# Refining a Minibinder Against a YejG Family Protein

The target is a YejG family protein from Erwiniaceae.

Target sequence: MVNTLQHSVVHRLPQRYHWCTGPVGQIIEAQTLNGLNSDDDLIGLRLLSHNGESAWETMHMIESALAEIQLVCSVAEWEGEPCLFVHRDDECAATCRLKSFGVGIAEPFLSDRSA

Starting binder sequence: NLPNPEKLSNEELRMIAGNWFEGHPIEYEKFLKGELSKERVKEFAEQHLNFYSDFFEKYPKDKKFVEKVLDEILKRYQQ

In silico complex, binder last:
């Protein structure tokens, strides 16, 4: 697991997210403001790079590493890519746990501040 | 489950330690080349432990893991 994950870098997505009901089940949606309508105040992590392994497989390994410390998280498709979603209150724990596995954490892309 | 640091390769240990050097790419480069002192490597590990102190209080196995990774790095770190 460490050998596979240590070459991974994740990027914290700039928005907040929540689960909503879609036609086939729960889907992820970006919150446009403060997330006023639910306790789902999620942050997302997108795989910035991966070397040779499936992006879905890599994100599920990350999901497992977080589940081992009882964090509630899920991998879901966002804008055509697998992303991991975890409650905002767990962001620090998720970040620290991933760093223990050698996963790099990139800062949010500057478009957050310049767009 | 976190691995046993004694069974990790030097590359694996260095990638884990890389996160201790967040924001300090010059020092990380020196670390990779063996040019950073052991005392400086320890300082970066301690900075990481302090920055996430609330997490490490809650998850002492993760704290012990970082400490063991540091010990193994220093043991292998030239001379």
């Amino acid at each position: 697991m460490v050998n596979t994950l240590q070459h991974s870098v994740v990027h914290r997505l700039p928005q907040r997210y929540h689960w909503c009901t879609g036609p086939v089940g729960q889907i992820i949606e970006a919150q446009t403001l403060n997330g006023l309508n639910s306790d789902d105040d999620l942050i997302g992590l997108r795989l910035l790079s991966h070397n040779g392994e499936s992006a879905w497989e890599t994100m599920h390994m990350i999901e497992s590493a977080l589940a081992e410390i009882q964090l509630v998280c899920s991998v879901a498709e966002w804008e055509g890519e697998p992303c991991l979603f975890v409650h905002r209150d767990d962001e620090c724990a998720a970040t620290c746990r991933l760093k223990s596995f050698g996963v790099g954490i990139a800062e949010p892309f500057l478009s957050d501040r310049s767009a | 489950n976190l691995p046993n640091p004694e069974k990790l390769s030097n590359e694996e240990l260095r990638m884990i330690a890389g996160n201790w050097f967040e924001g300090h790419p010059i020092e990380y480069e020196k670390f990779l080349k063996g040019e950073l002192s052991k005392e400086r490597v320890k300082e970066f590990a301690e900075q990481h432990l302090n920055f996430y102190s609330d997490f490490f209080e809650k998850y002492p196995k993760d704290k012990k893991f970082v400490e063991k990774v540091l010990d193994e790095i220093l043991k292998r770190y030239q001379q």

Everything below, structures and outcomes alike, was computed with a structural model rather than measured, so treat each effect as a likely but untested prediction.

## 1. M15K and D62E

The first design carried two swaps. On helix 1, the binder's Met15 lay against the target's Gln6. On helix 4, the binder's Asp62 formed a salt bridge with the target's Arg97 and also packed against it.

The pair was predicted to bind more tightly than the starting design, and it became the incumbent. Lys15 still rested on Gln6, and Glu62 kept both the salt bridge and the packing. Nearby, the binder's Glu12 let go of Gln6 but gained contact with the target's Val2 and a side-chain hydrogen bond to the backbone of Asn3. A plausible reason is that Glu62 held the same negative charge on a longer side chain, though the two swaps were not separated.

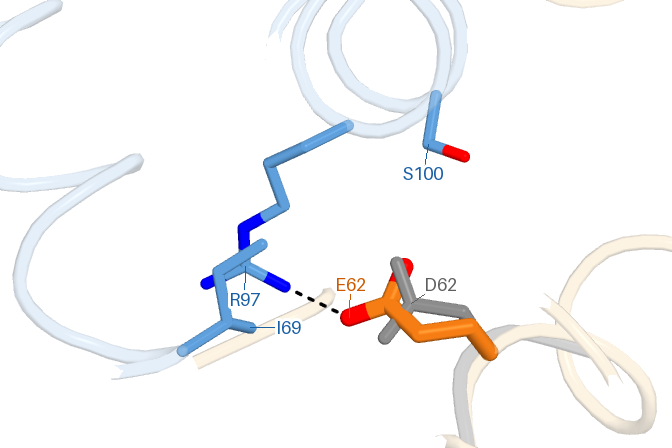
Close-up of D62E, with the old side chain in gray, the new one in orange and the target's Ile69, Arg97 and Ser100 in blue. These views use one predicted model apiece and draw its polar contacts as dashes; the text goes by what most predictions agree on, which may be fewer bonds.

## 2. P3R, E22R and Y52F

Three swaps came next. The binder's Pro3, in the N-terminal loop, touched the target's Val2. Glu22, in the loop after helix 1, made a salt bridge with the target's Lys99, although the target's Glu107, a like charge, was also close. Tyr52, on helix 3, packed on Cys92, Cys96 and Lys99 and hydrogen-bonded to Lys99.

This design was predicted to bind far more weakly, and the incumbent stayed. The model could not settle on a trustworthy placement for it, so no new contacts can be read. Arg22 probably repelled Lys99, since both are positive, but the trio leaves the blame shared.

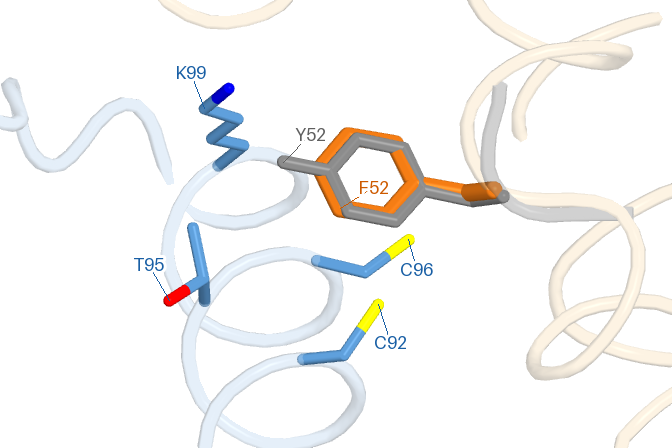
Close-up of Y52F, with the variant laid onto the earlier design's pose and the target's Cys92, Thr95, Cys96 and Lys99 shown.

## 3. E12K, F51W and Y52H

Here the binder's Glu12, on helix 1, packed on the target's Val2 and Asn3 and hydrogen-bonded to the backbone of Asn3. Phe51, on helix 3, had no lasting contact with the target. Its neighbor Tyr52 held Cys92, Cys96 and Lys99 as before.

The predicted binding was much weaker, and the incumbent was kept. Again the binder had no reliable modelled position. E12K reversed a charge and Y52H replaced a large phenol ring with a smaller one; either could have cost established contacts, and this design cannot say which mattered.

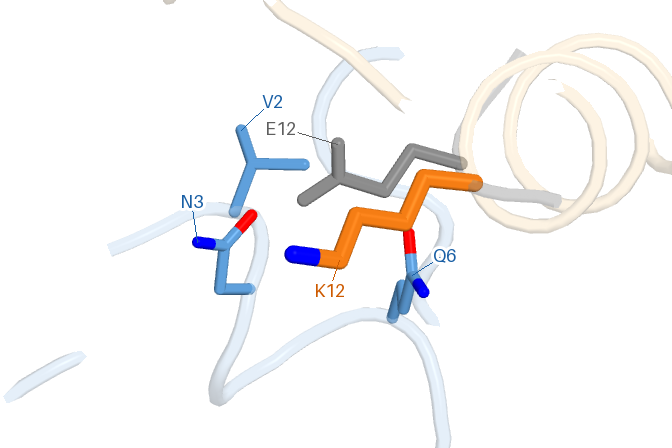
Close-up of E12K beside the target's Val2, Asn3 and Gln6.

## 4. F51Y and F56Y

Both swaps added a hydroxyl group to a phenylalanine on helix 3. The binder's Phe51 still lacked a steady partner on the target, while Phe56 packed on the target's Cys96.

The incumbent survived this challenge too: the design was predicted to bind far more weakly, without a dependable pose. The added polarity may have suited the surroundings of Phe56 poorly, but with both rings changed at once, that remained a guess.

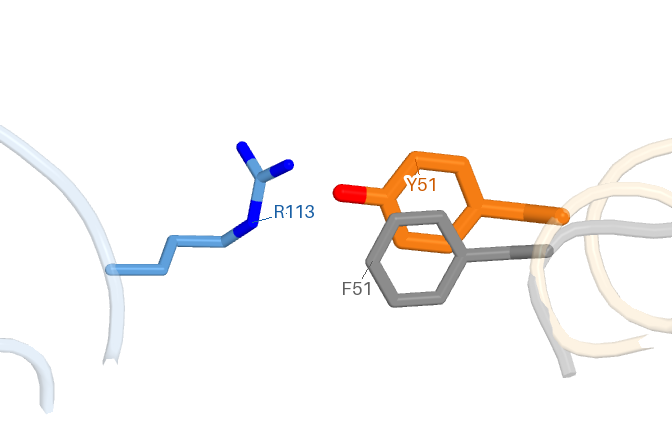
Close-up of F51Y, with the variant laid onto the earlier design's pose and the target's Arg113 shown.

## 5. E12K, E62Y and F65L

E12K returned, joined by two swaps on helix 4. The binder's Glu12 still gripped Val2 and Asn3 of the target, Glu62 paired with Arg97, and Phe65 packed on Ser100.

A large predicted loss of binding followed, again with no pose to trust, and the incumbent was unchanged. Tyr62 carries no negative charge to pair with Arg97, which offers one likely reason. E12K had now appeared in two failed groups, though never alone.

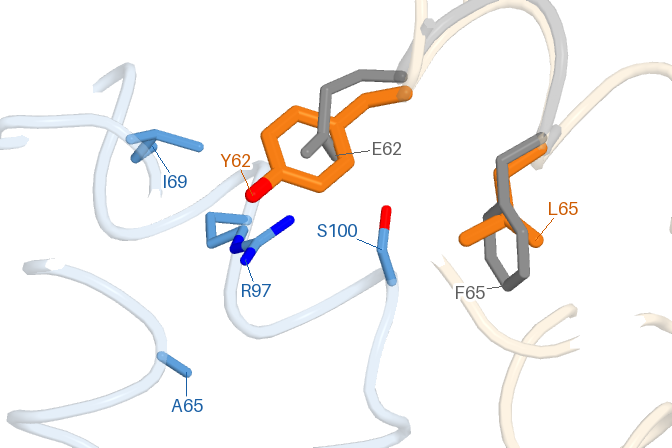
Close-up of E62Y and F65L, with the variant laid onto the earlier design's pose and the target's Ala65, Ile69, Arg97 and Ser100 shown.

## 6. P3R and E22R

This design repeated two swaps from the second trial but left Tyr52 intact. The binder's Pro3 touched the target's Val2, and Glu22 held its salt bridge with Lys99.

Predicted binding again fell sharply, the model found no convincing placement, and the incumbent stood. Y52F was therefore not needed for the earlier failure. Like charges at Arg22 and Lys99 remain the simplest explanation, although P3R was present both times.

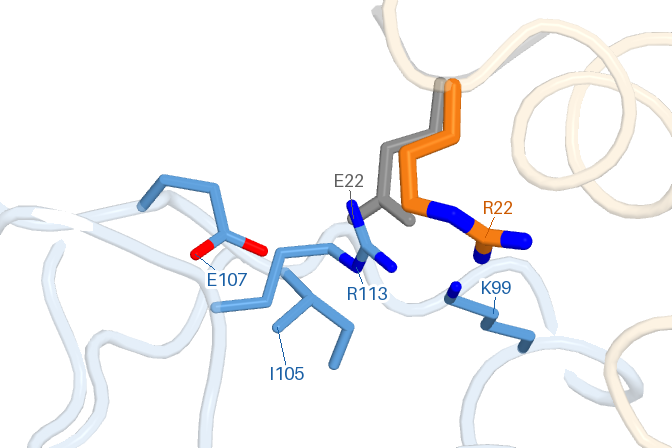
Close-up of E22R, with the variant laid onto the earlier design's pose and the target's Lys99, Ile105, Glu107 and Arg113 shown.

## 7. N19H and Y59N

The binder's Asn19, on helix 1, packed on the target's Lys99, and its side chain hydrogen-bonded to the backbones of Lys99 and Val103. Tyr59, in the loop before helix 4, packed on Ile69 and hydrogen-bonded to its backbone.

The design was predicted to bind far more weakly, so the incumbent remained. His19 kept the packing on Lys99 and the bond to Val103 but lost the bond to the backbone of Lys99. Asn59 had no steady contact, and the whole pose shifted, costing Glu12 its hold on Val2 and Asn3. Asn59 was perhaps too small to replace the tyrosine's packing, but the two swaps cannot be told apart.

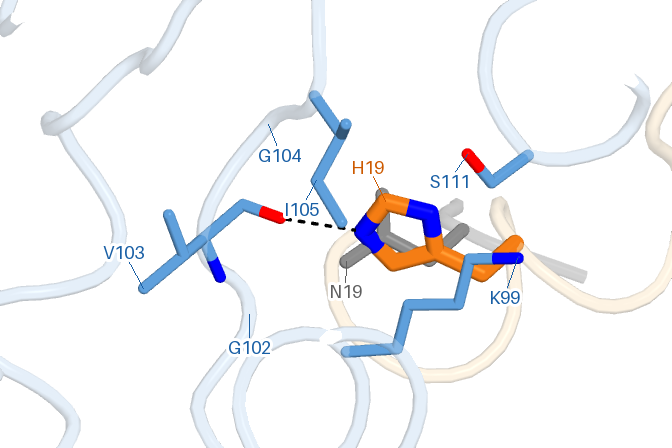
Close-up of N19H near the target's Lys99, Gly102, Val103, Gly104, Ile105 and Ser111.

## 8. N1S, V41I and L49M

At the binder's first residue, Asn1 made a hydrogen bond through its own backbone to the target's Glu68. Val41 and Leu49, both on helix 3, had no steady contact with the target.

This trio was predicted to bind more tightly and became the new incumbent. Ser1 kept the backbone bond, and positions 41 and 49 still had no lasting contact. The listed contacts do not explain the gain, and no single swap can claim it.

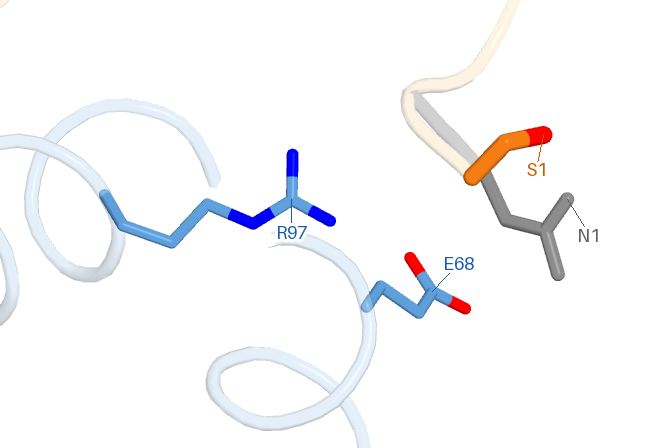
Close-up of N1S near the target's Glu68 and Arg97.

## 9. F51Y and I73V

In the new incumbent, the binder's Phe51 packed on the target's Ala115. Ile73, on helix 4, had no steady target contact.

The outcome was level: predicted binding was about the same, and the incumbent was retained. Tyr51 lost its steady contact with Ala115, and Val73 gained none. That contact seems to have counted for little. The result also shifts suspicion for the fourth trial toward F56Y, with the caution that the incumbent had since changed.

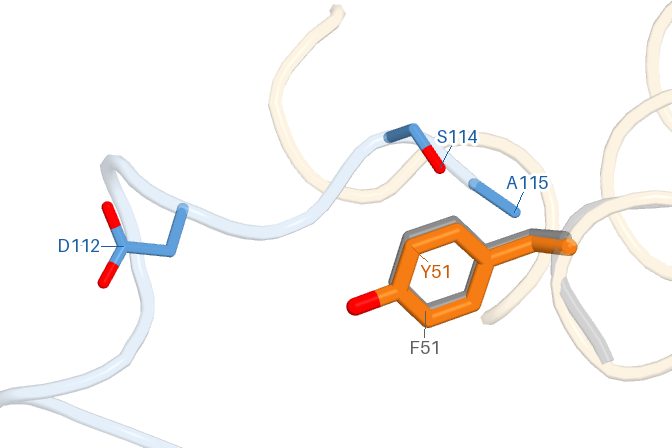
Close-up of F51Y near the target's Asp112, Ser114 and Ala115.

## 10. S53A and Y59H

The binder's Ser53, on helix 3, had no steady target contact. Tyr59 packed on the target's Ile69 and hydrogen-bonded to its backbone.

Predicted binding was again about equal, leaving the incumbent in place. Ala53 stayed without contact, while His59 only grazed Ile69 and no longer made the hydrogen bond. Histidine is still an aromatic ring, which may be why the change was tolerated.

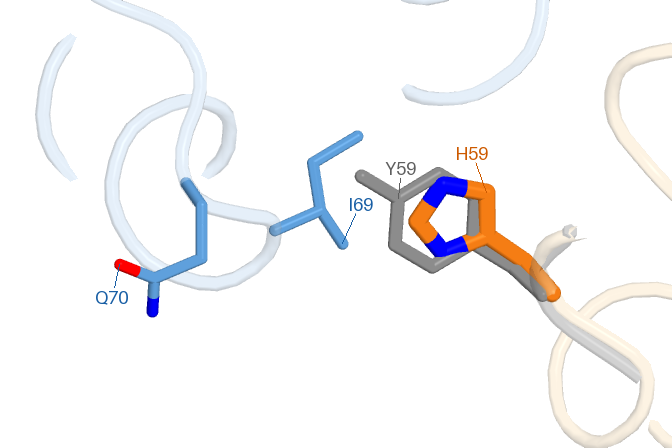
Close-up of Y59H near the target's Ile69 and Gln70.

## 11. F51N and F55D

Two phenylalanines on helix 3 were replaced with polar residues. The binder's Phe51 packed on Ala115, and Phe55 sat against the target's Ile69, Ala93 and Cys96.

The design was predicted to bind far more weakly and had no credible pose, so the incumbent held. A negative charge among largely nonpolar neighbors was probably a poor fit at position 55, though F51N was changed alongside it.

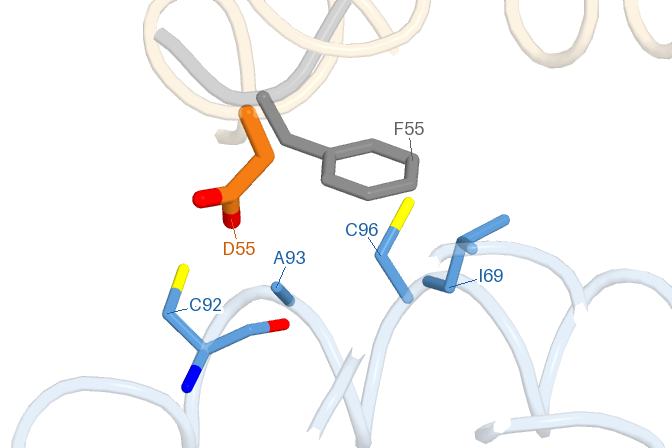
Close-up of F55D, with the variant laid onto the earlier design's pose and the target's Ile69, Cys92, Ala93 and Cys96 shown.

## 12. F51Y and Y59H

This design joined two swaps already seen in other company. The binder's Phe51 packed on Ala115, and Tyr59 both packed on Ile69 and bonded to its backbone.

Together they made no appreciable difference to predicted binding, and the incumbent stayed. Tyr51 had no steady contact, and His59 met Ile69 only lightly. Both positions kept an aromatic ring, which may explain the tolerance.

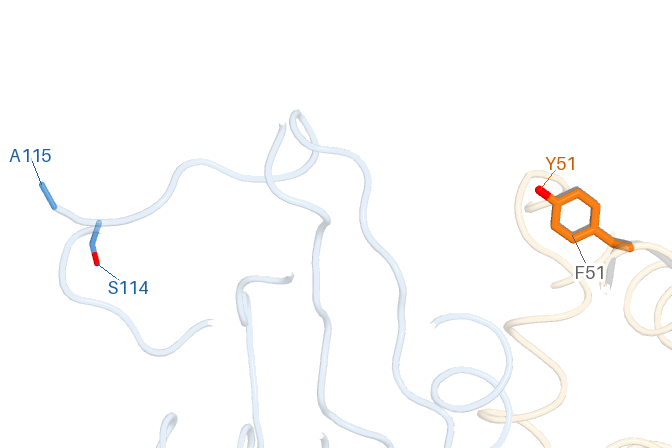
Close-up of F51Y near the target's Ser114 and Ala115.

## 13. K15Y and F51I

The binder's Lys15 packed on the target's Gln6, and Phe51 packed on Ala115.

This pair was predicted to bind more weakly, and the incumbent was kept. Tyr15 actually gained contacts, packing on Gln6 and His7 and hydrogen-bonding to His7, while Tyr52 reached Thr95. Ile51 lost Ala115, and Glu12 lost Val2. Since Tyr51 had also lost Ala115 without penalty, that loss alone is a weak explanation; the contacts leave the cause open.

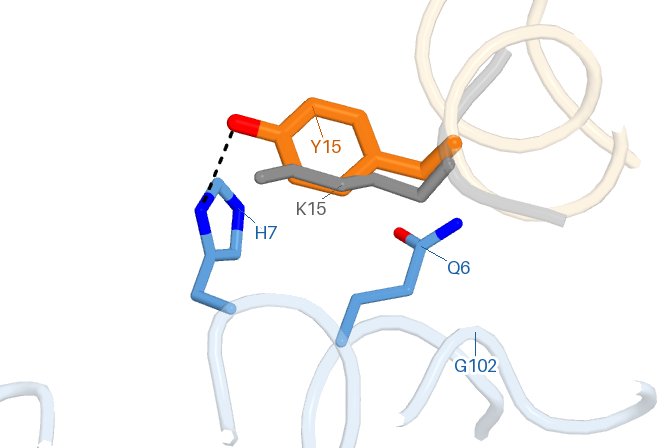
Close-up of K15Y near the target's Gln6, His7 and Gly102.

## 14. K42R, Y59H and I73V

The binder's Lys42, on helix 3, and Ile73, on helix 4, had no steady target contacts. Tyr59 kept its packing and hydrogen bond at Ile69.

Predicted binding came out about the same, so the incumbent did not change. Arg42 and Val73 remained without contact. His59 packed on Ile69 but lacked the hydrogen bond, which again suggests that the bond was not essential.

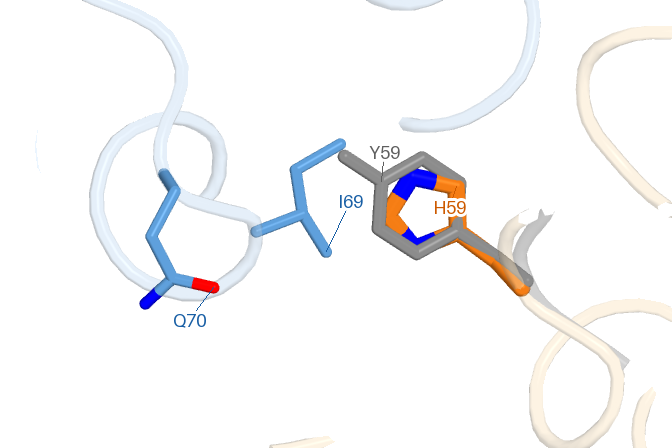
Close-up of Y59H, from the design that also carried K42R and I73V, near the target's Ile69 and Gln70.

## 15. Q47R, Y59H and K64E

The binder's Gln47, on helix 3, and Lys64, on helix 4, had no steady contact with the target, while Tyr59 held Ile69 as before.

The incumbent stayed once more, with predicted binding nearly unchanged. Arg47 and Glu64 made no steady contacts, and His59 kept only its packing on Ile69. Charge changes at 47 and 64 probably mattered little because neither side chain met the target.

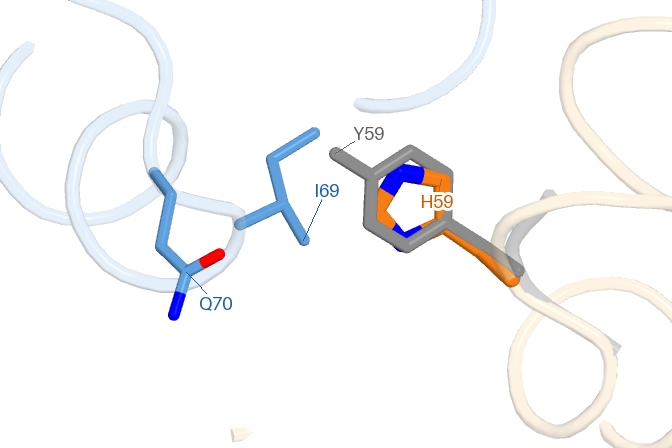
Close-up of Y59H, from the design that also carried Q47R and K64E, near the target's Ile69 and Gln70.

## 16. P3F, K15S and F51N

The binder's Pro3 packed on Val2, Lys15 on Gln6, and Phe51 on Ala115.

The design was predicted to bind more weakly, and the incumbent was retained. Phe3 touched both Val2 and Phe101, Ser15 hydrogen-bonded to the backbone of Gln6, and Glu11 gained a bond to His7. Against that, Asn51 lost Ala115, Glu12 lost its bond to Asn3, and Ile16 lost Val2. Those losses may have outweighed the gains. Because F51N kept a readable pose here, F55D looks the likelier culprit in the eleventh trial.

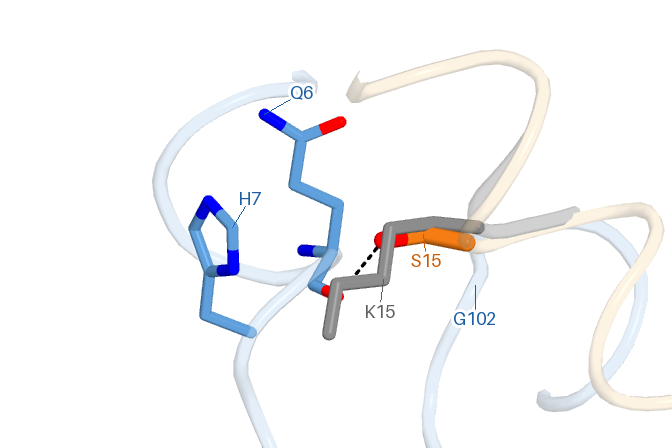
Close-up of K15S near the target's Gln6, His7 and Gly102.

## The final design

The best design overall was the incumbent from the eighth trial, carrying N1S, M15K, V41I, L49M and D62E. It was predicted to bind far more tightly than the starting design, with a confidently modelled interface.

Final binder sequence: SLPNPEKLSNEELRKIAGNWFEGHPIEYEKFLKGELSKERIKEFAEQHMNFYSDFFEKYPKEKKFVEKVLDEILKRYQQ

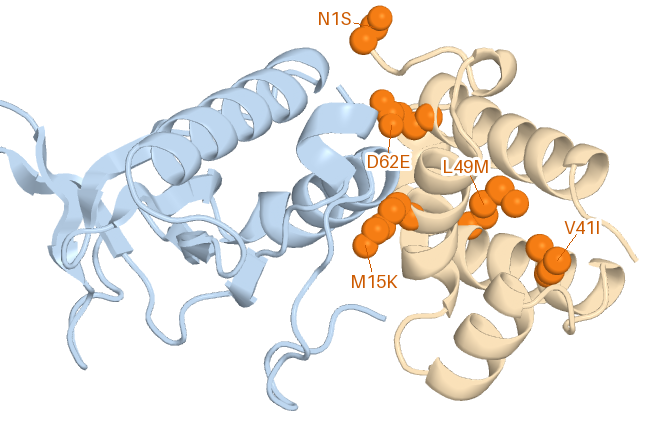
The whole final complex, with the target in pale blue, the binder in pale orange and the side chains that differ from the start as orange spheres.

## What this target wants from a binder

The predictions favor negative charge opposite the target's basic residues. Glu22 pairs with Lys99 and Glu62 with Arg97; designs that put arginine at 22 or tyrosine at 62 fared far worse, always with other swaps present. Glu12, which reaches Val2, Asn3 and Gln6, is also best left alone, since lysine there appeared only in failed groups.

Helix 3 supplies the aromatic center. Tyr52, Phe55 and Phe56 meet a patch that includes Ile69, Cys92, Ala93, Cys96 and Lys99. Large aromatic side chains are favored, and the predictions advise against a charge at 55 and, more tentatively, an added hydroxyl at 56. Asn19 is worth keeping for its bonds to the backbones of Lys99 and Val103, though its replacement was never tested alone.

Other positions allow more freedom. Tyr59 can become histidine with little predicted cost, while asparagine appeared only in a failed pair. Phe51 accepts tyrosine; isoleucine and asparagine came only in weaker designs. At 15, lysine is the favored choice over tyrosine or serine, with the doubt that each came with other swaps. Pro3 is safest unchanged.

Finally, new contacts are not a reliable guide on their own: two designs gained some and were still predicted to bind more weakly, while one improved with no visible change at its swapped positions.